# Mutating a nanobody against Cryptosporidium profilin

The target, Cryptosporidium profilin: MASAWDNLLKEWLIDTKTVCLAGLCSISSHSIYAACSDEGDPWKELIKEDHEVNVTQVDGVSEAPETVNELSTIISAVSEGSSPKGVWVGGKQYRIISVEKGFEQNNINVIFCTRNQGGCFLVDTGNDNVVICVYDETKNQVAGNCKKNALVFAEYLAAQGY

The starting nanobody, numbered sequentially along its chain: DVQLVESGGGLVQPGGSLRLSCAASGRTDSIAVTGWFRQAPGKAREFVVAIDFLGKTTDAVSLEGRFTISRDNAKNTVYLQINSLRPEDTAVYYCASSVGLRGHDPYDERAYDYWGQGTLVTVSS

All structures and binding outcomes here come from computation, not measurement.

## Mutant 1

The nanobody takes serine in place of Gly100 and alanine in place of Pro106, both in CDR3. Gly100 grazes profilin's Glu11, while Pro106 has no lasting contact.

Against the starting design, this mutant wins on predicted affinity and becomes the reference. Ser100 hydrogen-bonds to Glu11, and Ala106 stays off the target. A hydroxyl suits that carboxylate, though neither mutation is tested alone.

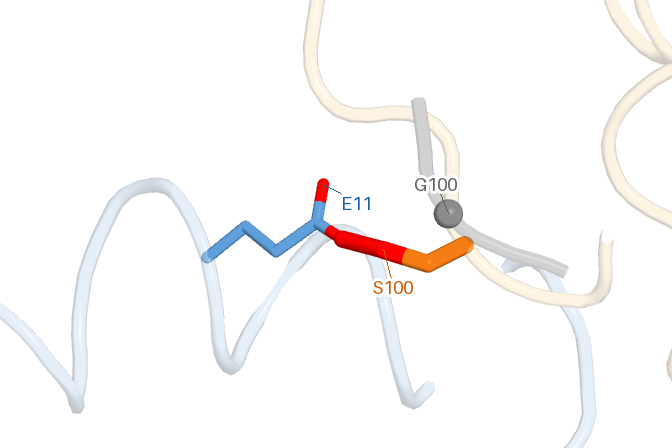
Serine (orange) in place of Gly100 (gray), with profilin's Glu11 (blue). The close-ups each come from a single predicted structure, whose polar contacts are dashed; a bond that most other predictions lack is treated as absent in the text.

## Mutant 2

This mutant has leucine in place of Arg27, tryptophan in place of Phe53, methionine in place of Leu54 and glutamate in place of Val99. In CDR1, Arg27 rests on profilin's Met1. In CDR2, Phe53 lies against target Ala4, Trp5 and Leu8, and Leu54 against Trp5, Tyr156, Gln160 and Tyr162. Val99 brushes target Asn7.

The combination greatly weakens predicted binding and is dropped. No reliable complex emerges; tryptophan may crowd the hydrophobic patch.

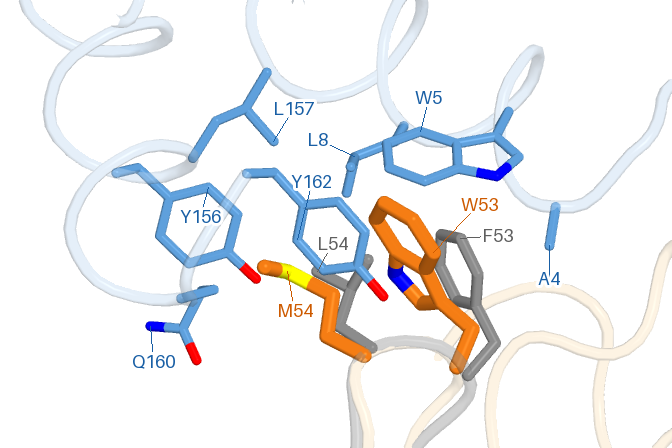
Methionine in place of Leu54 and tryptophan in place of Phe53, overlaid on the reference pose near profilin's Trp5, Leu8 and Tyr156.

## Mutant 3

Next come leucine in place of Phe53, phenylalanine in place of both Leu101 and His104, and proline in place of Glu109. Phe53 and Leu101 both touch profilin's Leu8; the others lack stable contacts.

This mutant should bind less tightly than the reference, which stands. Its placement is uncertain, so contacts cannot explain the loss.

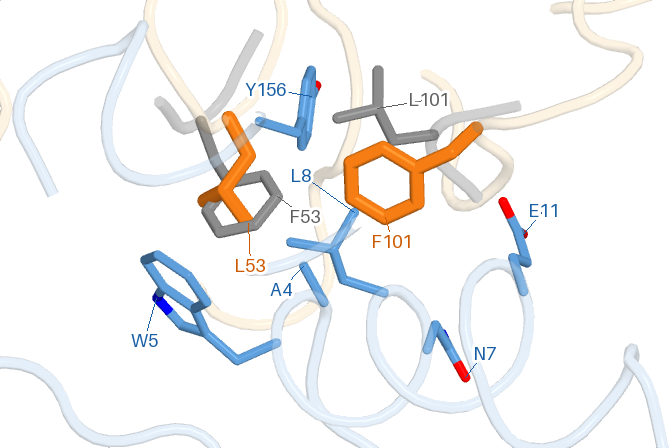
Leucine in place of Phe53 and phenylalanine in place of Leu101, with profilin's Trp5, Leu8 and Glu11.

## Mutant 4

The mutations are tyrosine in place of Thr58, threonine in place of both Val99 and Leu101, and asparagine in place of Asp105. Of these, only Val99 and Leu101 reach profilin, at Asn7 and Leu8 respectively.

The result is a predicted affinity gain, and all four enter the reference. Thr99's backbone hydrogen-bonds to target Asn7, while Thr101 nestles against Asn7 and Leu8 and hydrogen-bonds to Glu11. The nanobody's Arg102 gains a salt bridge to target Asp15, although Ser100 loses its bond. Thr101's methyl and hydroxyl plausibly suit this partly greasy, partly polar helix, but the credit cannot be divided.

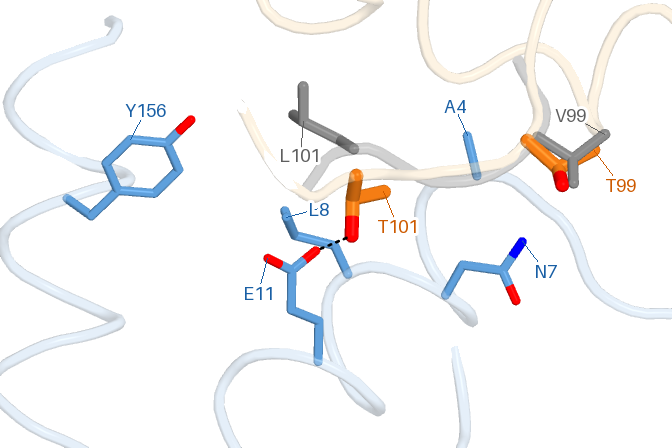
Threonine in place of Leu101 and Val99, with profilin's Asn7, Leu8 and Glu11.

## Mutant 5

CDR1 receives leucine in place of Asp29, whose backbone hydrogen-bonds to that of profilin's Ala4.

Modelled target engagement falls sharply, and Asp29 stays. No dependable pose is found. Leucine has the same backbone groups, so aspartate may matter for shaping the loop.

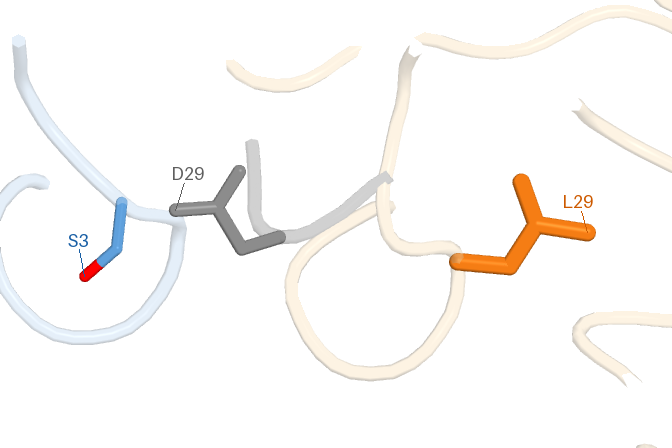
Leucine in place of Asp29, overlaid on the reference pose near profilin's Ser3.

## Mutant 6

Here CDR1 has aspartate in place of Arg27 and tyrosine in place of Ile31. Arg27 leans on profilin's Met1, and Ile31 skims its Ala4.

Against the reference, the pair loses heavily on predicted affinity and is discarded. Without a trustworthy structure, charge reversal and added bulk both remain possible causes.

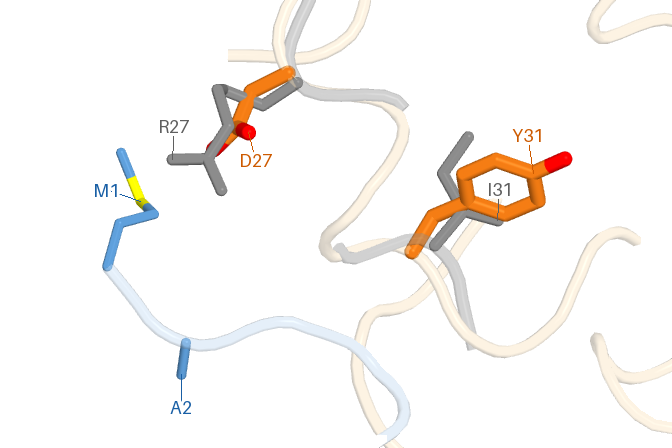
Aspartate in place of Arg27 and tyrosine in place of Ile31, overlaid on the reference pose near profilin's Met1 and Ala2.

## Mutant 7

This set puts threonine in place of Val33, leucine in place of Phe53, phenylalanine in place of Thr101 and proline in place of Glu109. Only Phe53 and Thr101 hold steady contacts, both on profilin's N-terminal helix.

The set severely weakens computed binding and is rejected. The pose is unresolved, but phenylalanine lacks the hydroxyl that Thr101 offers target Glu11.

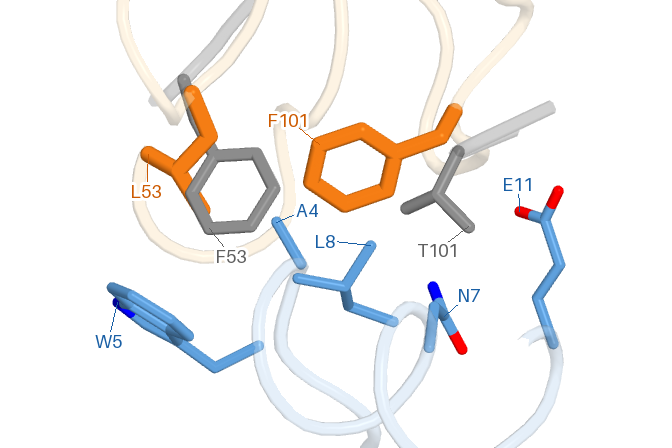
Phenylalanine in place of Thr101 and leucine in place of Phe53, overlaid on the reference pose near profilin's Trp5, Leu8 and Glu11.

## Mutant 8

The sole mutation is aspartate in place of Arg102, which contacts profilin's Glu11 and pairs with its Asp15.

The mutant is expected to bind far less tightly, so arginine remains. Asp102 keeps the backbone hydrogen bond to Glu11 but loses the packing and the salt bridge. These acidic target residues probably repel another carboxylate.

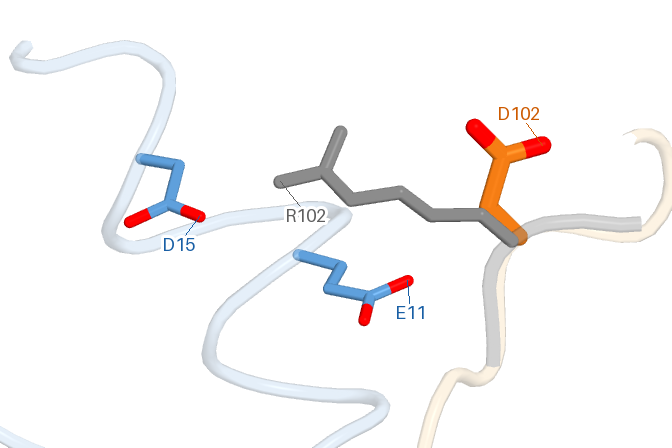
Aspartate in place of Arg102, with profilin's Glu11 and Asp15.

## Mutant 9

Methionine in place of Leu54 now appears alone. The leucine sits among profilin's Trp5, Tyr156, Gln160 and Tyr162.

The outcome is a predicted affinity loss, and leucine is kept. Methionine touches the same residues, so the contacts give no explanation; a branched, less flexible side chain may simply fit better.

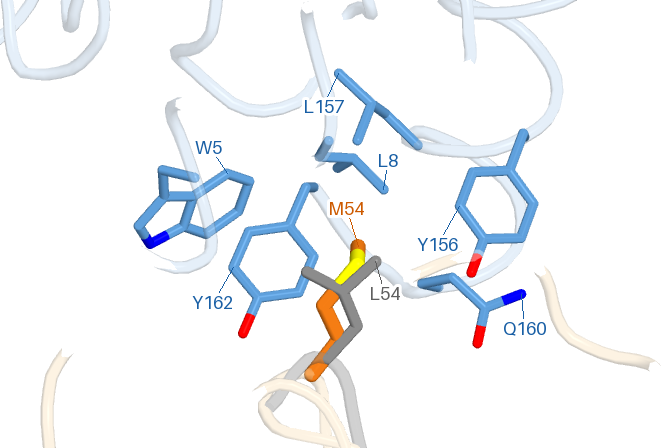
Methionine in place of Leu54, with profilin's Trp5, Tyr156, Gln160 and Tyr162.

## Mutant 10

This mutant carries aspartate in place of Ser30, isoleucine in place of Phe53, phenylalanine in place of Leu54 and lysine in place of Arg102. Ser30 brushes profilin's Ala2 through Ala4, Phe53 and Leu54 meet its Trp5, and Arg102 engages its Glu11 and Asp15.

Predicted engagement drops far below the reference, and nothing is retained. No convincing complex forms, possibly because hydrophobic and charged contacts are disturbed together.

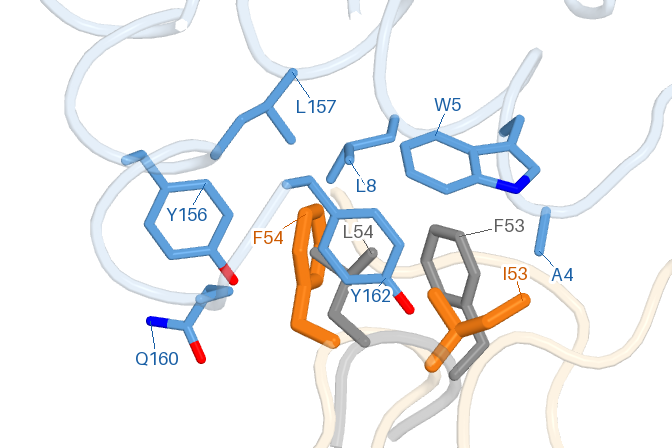
Phenylalanine in place of Leu54 and isoleucine in place of Phe53, overlaid on the reference pose near profilin's Trp5, Leu8 and Tyr156.

## Mutant 11

Two reversions, threonine in place of Tyr58 and valine in place of Thr99, join tyrosine in place of Thr101 and lysine in place of Arg102. Tyr58 has no regular partner; the others line profilin's helix from Asn7 to Asp15.

The mutant loses badly on modelled affinity, leaving the reference intact. Its pose is doubtful, though tyrosine may fit poorly where threonine sits.

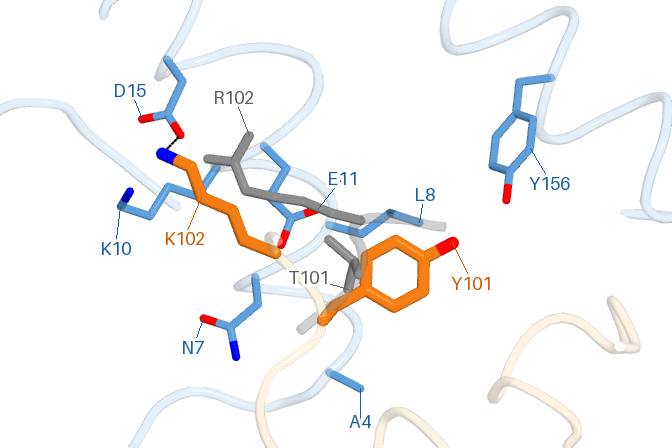
Tyrosine in place of Thr101 and lysine in place of Arg102, with profilin's Leu8, Glu11 and Asp15.

## Mutant 12

Valine in place of Thr99 and tyrosine in place of Thr101 now accompany phenylalanine in place of His104 and tyrosine in place of Ala111. The threonines cover profilin's Asn7, Leu8 and Glu11; the others make no persistent contact.

These mutations strongly weaken predicted binding and are set aside. With no credible pose, none can be singled out.

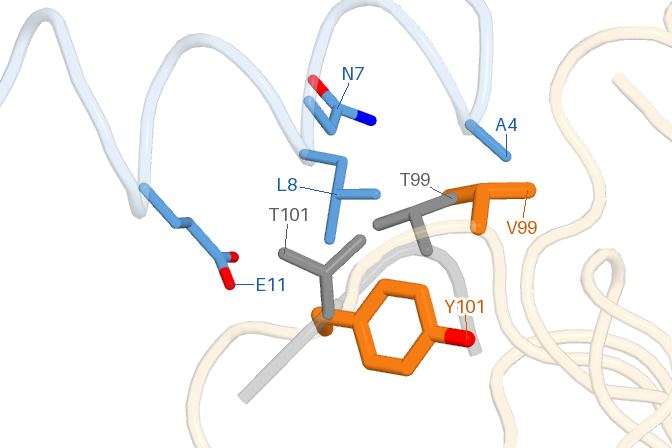
Tyrosine in place of Thr101 and valine in place of Thr99, with profilin's Asn7, Leu8 and Glu11.

## Mutant 13

The nanobody gets glutamate in place of Asp29, alanine in place of Ser30, tyrosine in place of Asp52 and arginine in place of Thr99. The backbones of Asp29 and Thr99 bond to profilin's Ala4 and Asn7, while Ser30 grazes its N-terminus and Asp52 its Tyr156.

This mutant should bind much less tightly than the reference and goes no further. Its contacts are uncertain, but larger side chains could obstruct close backbone approaches.

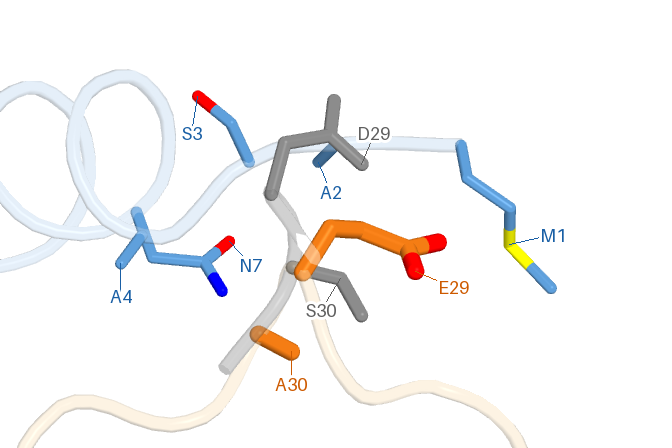
Glutamate in place of Asp29 and alanine in place of Ser30, with profilin's Met1 through Ala4.

## Mutant 14

This combination has valine in place of Thr99, tyrosine in place of Thr101, lysine in place of Arg102 and proline in place of Glu109. All but Glu109 contact profilin's N-terminal helix.

A large affinity loss is predicted, so the reference holds. Val99 only brushes target Asn7. Tyr101 touches target Leu8 and hydrogen-bonds to Tyr156, but bonds to Glu11 only through its backbone. Lys102 keeps the Glu11 contacts without bridging to target Asp15, suggesting that positive charge alone may not substitute for arginine.

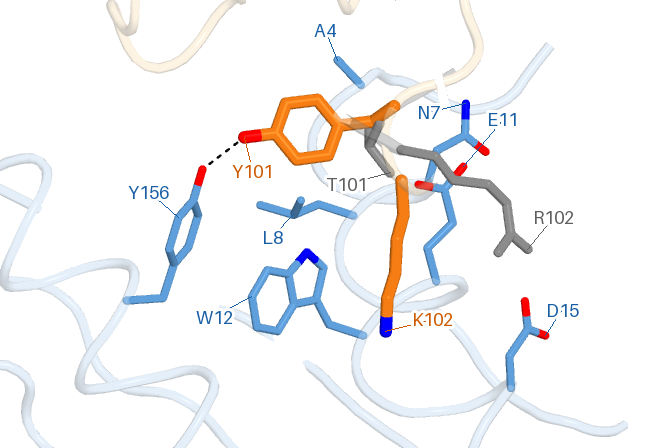
Tyrosine in place of Thr101 and lysine in place of Arg102, with profilin's Glu11, Asp15 and Tyr156.

## Mutant 15

The only change is arginine in place of Thr101, which touches profilin's Asn7 and Leu8 and hydrogen-bonds to its Glu11.

Computed engagement is greatly reduced, and threonine stays. The mutant cannot be placed reliably. Despite the nearby acid, size seems to matter more here than complementary charge.

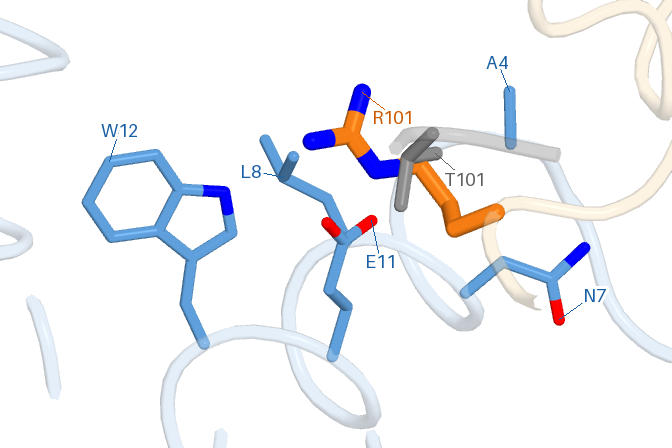
Arginine in place of Thr101, overlaid on the reference pose near profilin's Asn7, Leu8 and Glu11.

## Mutant 16

This mutant has aspartate in place of Arg27, arginine in place of Ser30, alanine in place of Leu54 and valine in place of Thr99. Arg27 and Ser30 meet profilin's N-terminus, Leu54 its aromatic cluster around Trp5, and Thr99 its Asn7.

It loses to the reference by a wide margin in predicted affinity and is dropped. No clear pose results; alanine would probably leave the aromatic site underfilled.

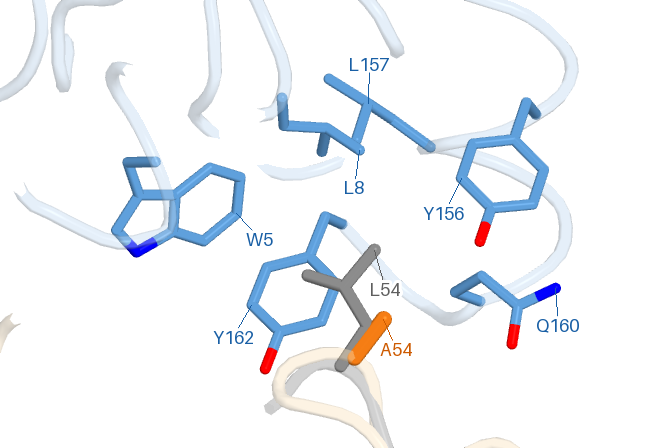
Alanine in place of Leu54, overlaid on the reference pose near profilin's Trp5, Tyr156 and Tyr162.

## Mutant 17

Tyrosine in place of Ile31 is paired with threonine in place of Lys56. The old residues lightly touch profilin's Ala4 and Gln160, respectively.

The pair markedly weakens modelled binding and is not kept. The complex is poorly defined. Tyr31 is suspect because mutant 6 shares it, but neither mutant isolates it.

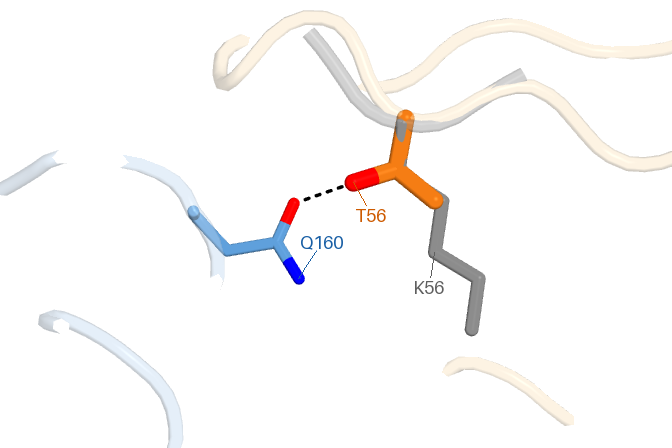
Threonine in place of Lys56, with profilin's Gln160.

## Mutant 18

CDR3 takes phenylalanine in place of Ala111, which has no lasting contact with profilin.

This mutant is expected to bind far more tightly and becomes the reference. Phe111 also stays off the target, yet Ser100 regains its hydrogen bond to profilin's Glu11, while Arg102 loses its backbone bond there. The ring may steady the loop, although contacts alone do not explain so large a gain. Tyr111 in mutant 12 comes with other mutations that could mask a similar benefit.

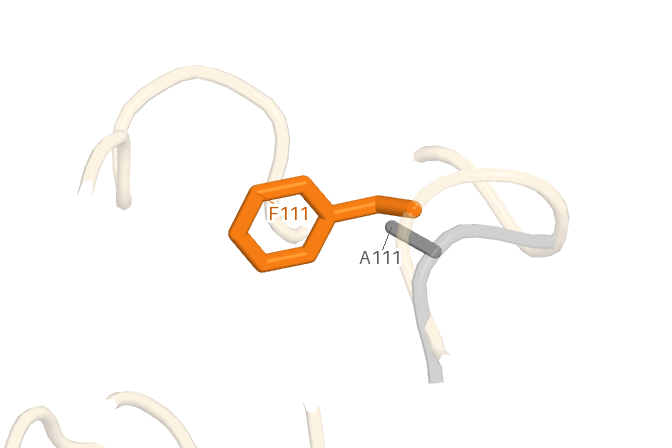
Phenylalanine in place of Ala111, with no profilin residue near enough to draw.

## What profilin wants from a binder

Mutant 18 is the best design overall, with a confidently modelled interface and far better predicted binding than the start. It carries Tyr58, Thr99, Ser100, Thr101, Asn105, Ala106 and Phe111.

Its sequence: DVQLVESGGGLVQPGGSLRLSCAASGRTDSIAVTGWFRQAPGKAREFVVAIDFLGKTYDAVSLEGRFTISRDNAKNTVYLQINSLRPEDTAVYYCASSTSTRGHNAYDERFYDYWGQGTLVTVSS

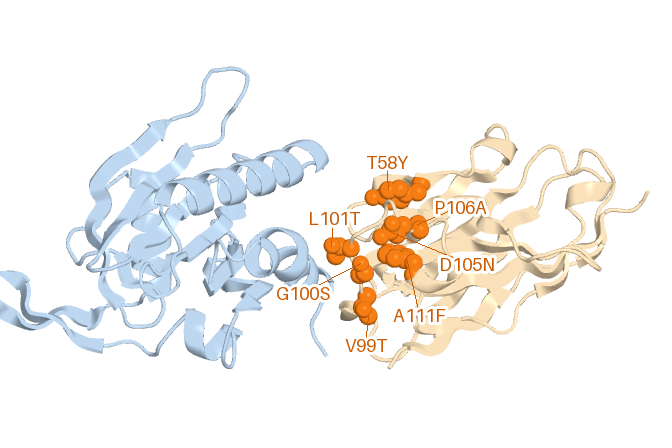
The final complex, with profilin pale blue, the nanobody pale orange and mutated side chains as orange spheres.

The predictions favor aromatic Phe53 against profilin's Ala4, Trp5 and Leu8, and branched Leu54 between its terminal helices. In CDR3, they favor small hydroxyl-bearing residues at 99 to 101 along target Asn7, Leu8 and Glu11, then Arg102 to reach target Asp15. They retain Arg27 and Asp29 beside profilin's N-terminus and prefer phenylalanine at 111, outside the direct interface.

The clearest things they disfavor, each tested alone, are leucine at 29, methionine at 54, arginine at 101 and aspartate at 102. Aromatic rings at 31 or 101 and lysine at 102 also look unfavorable, though that evidence comes only from combined mutations.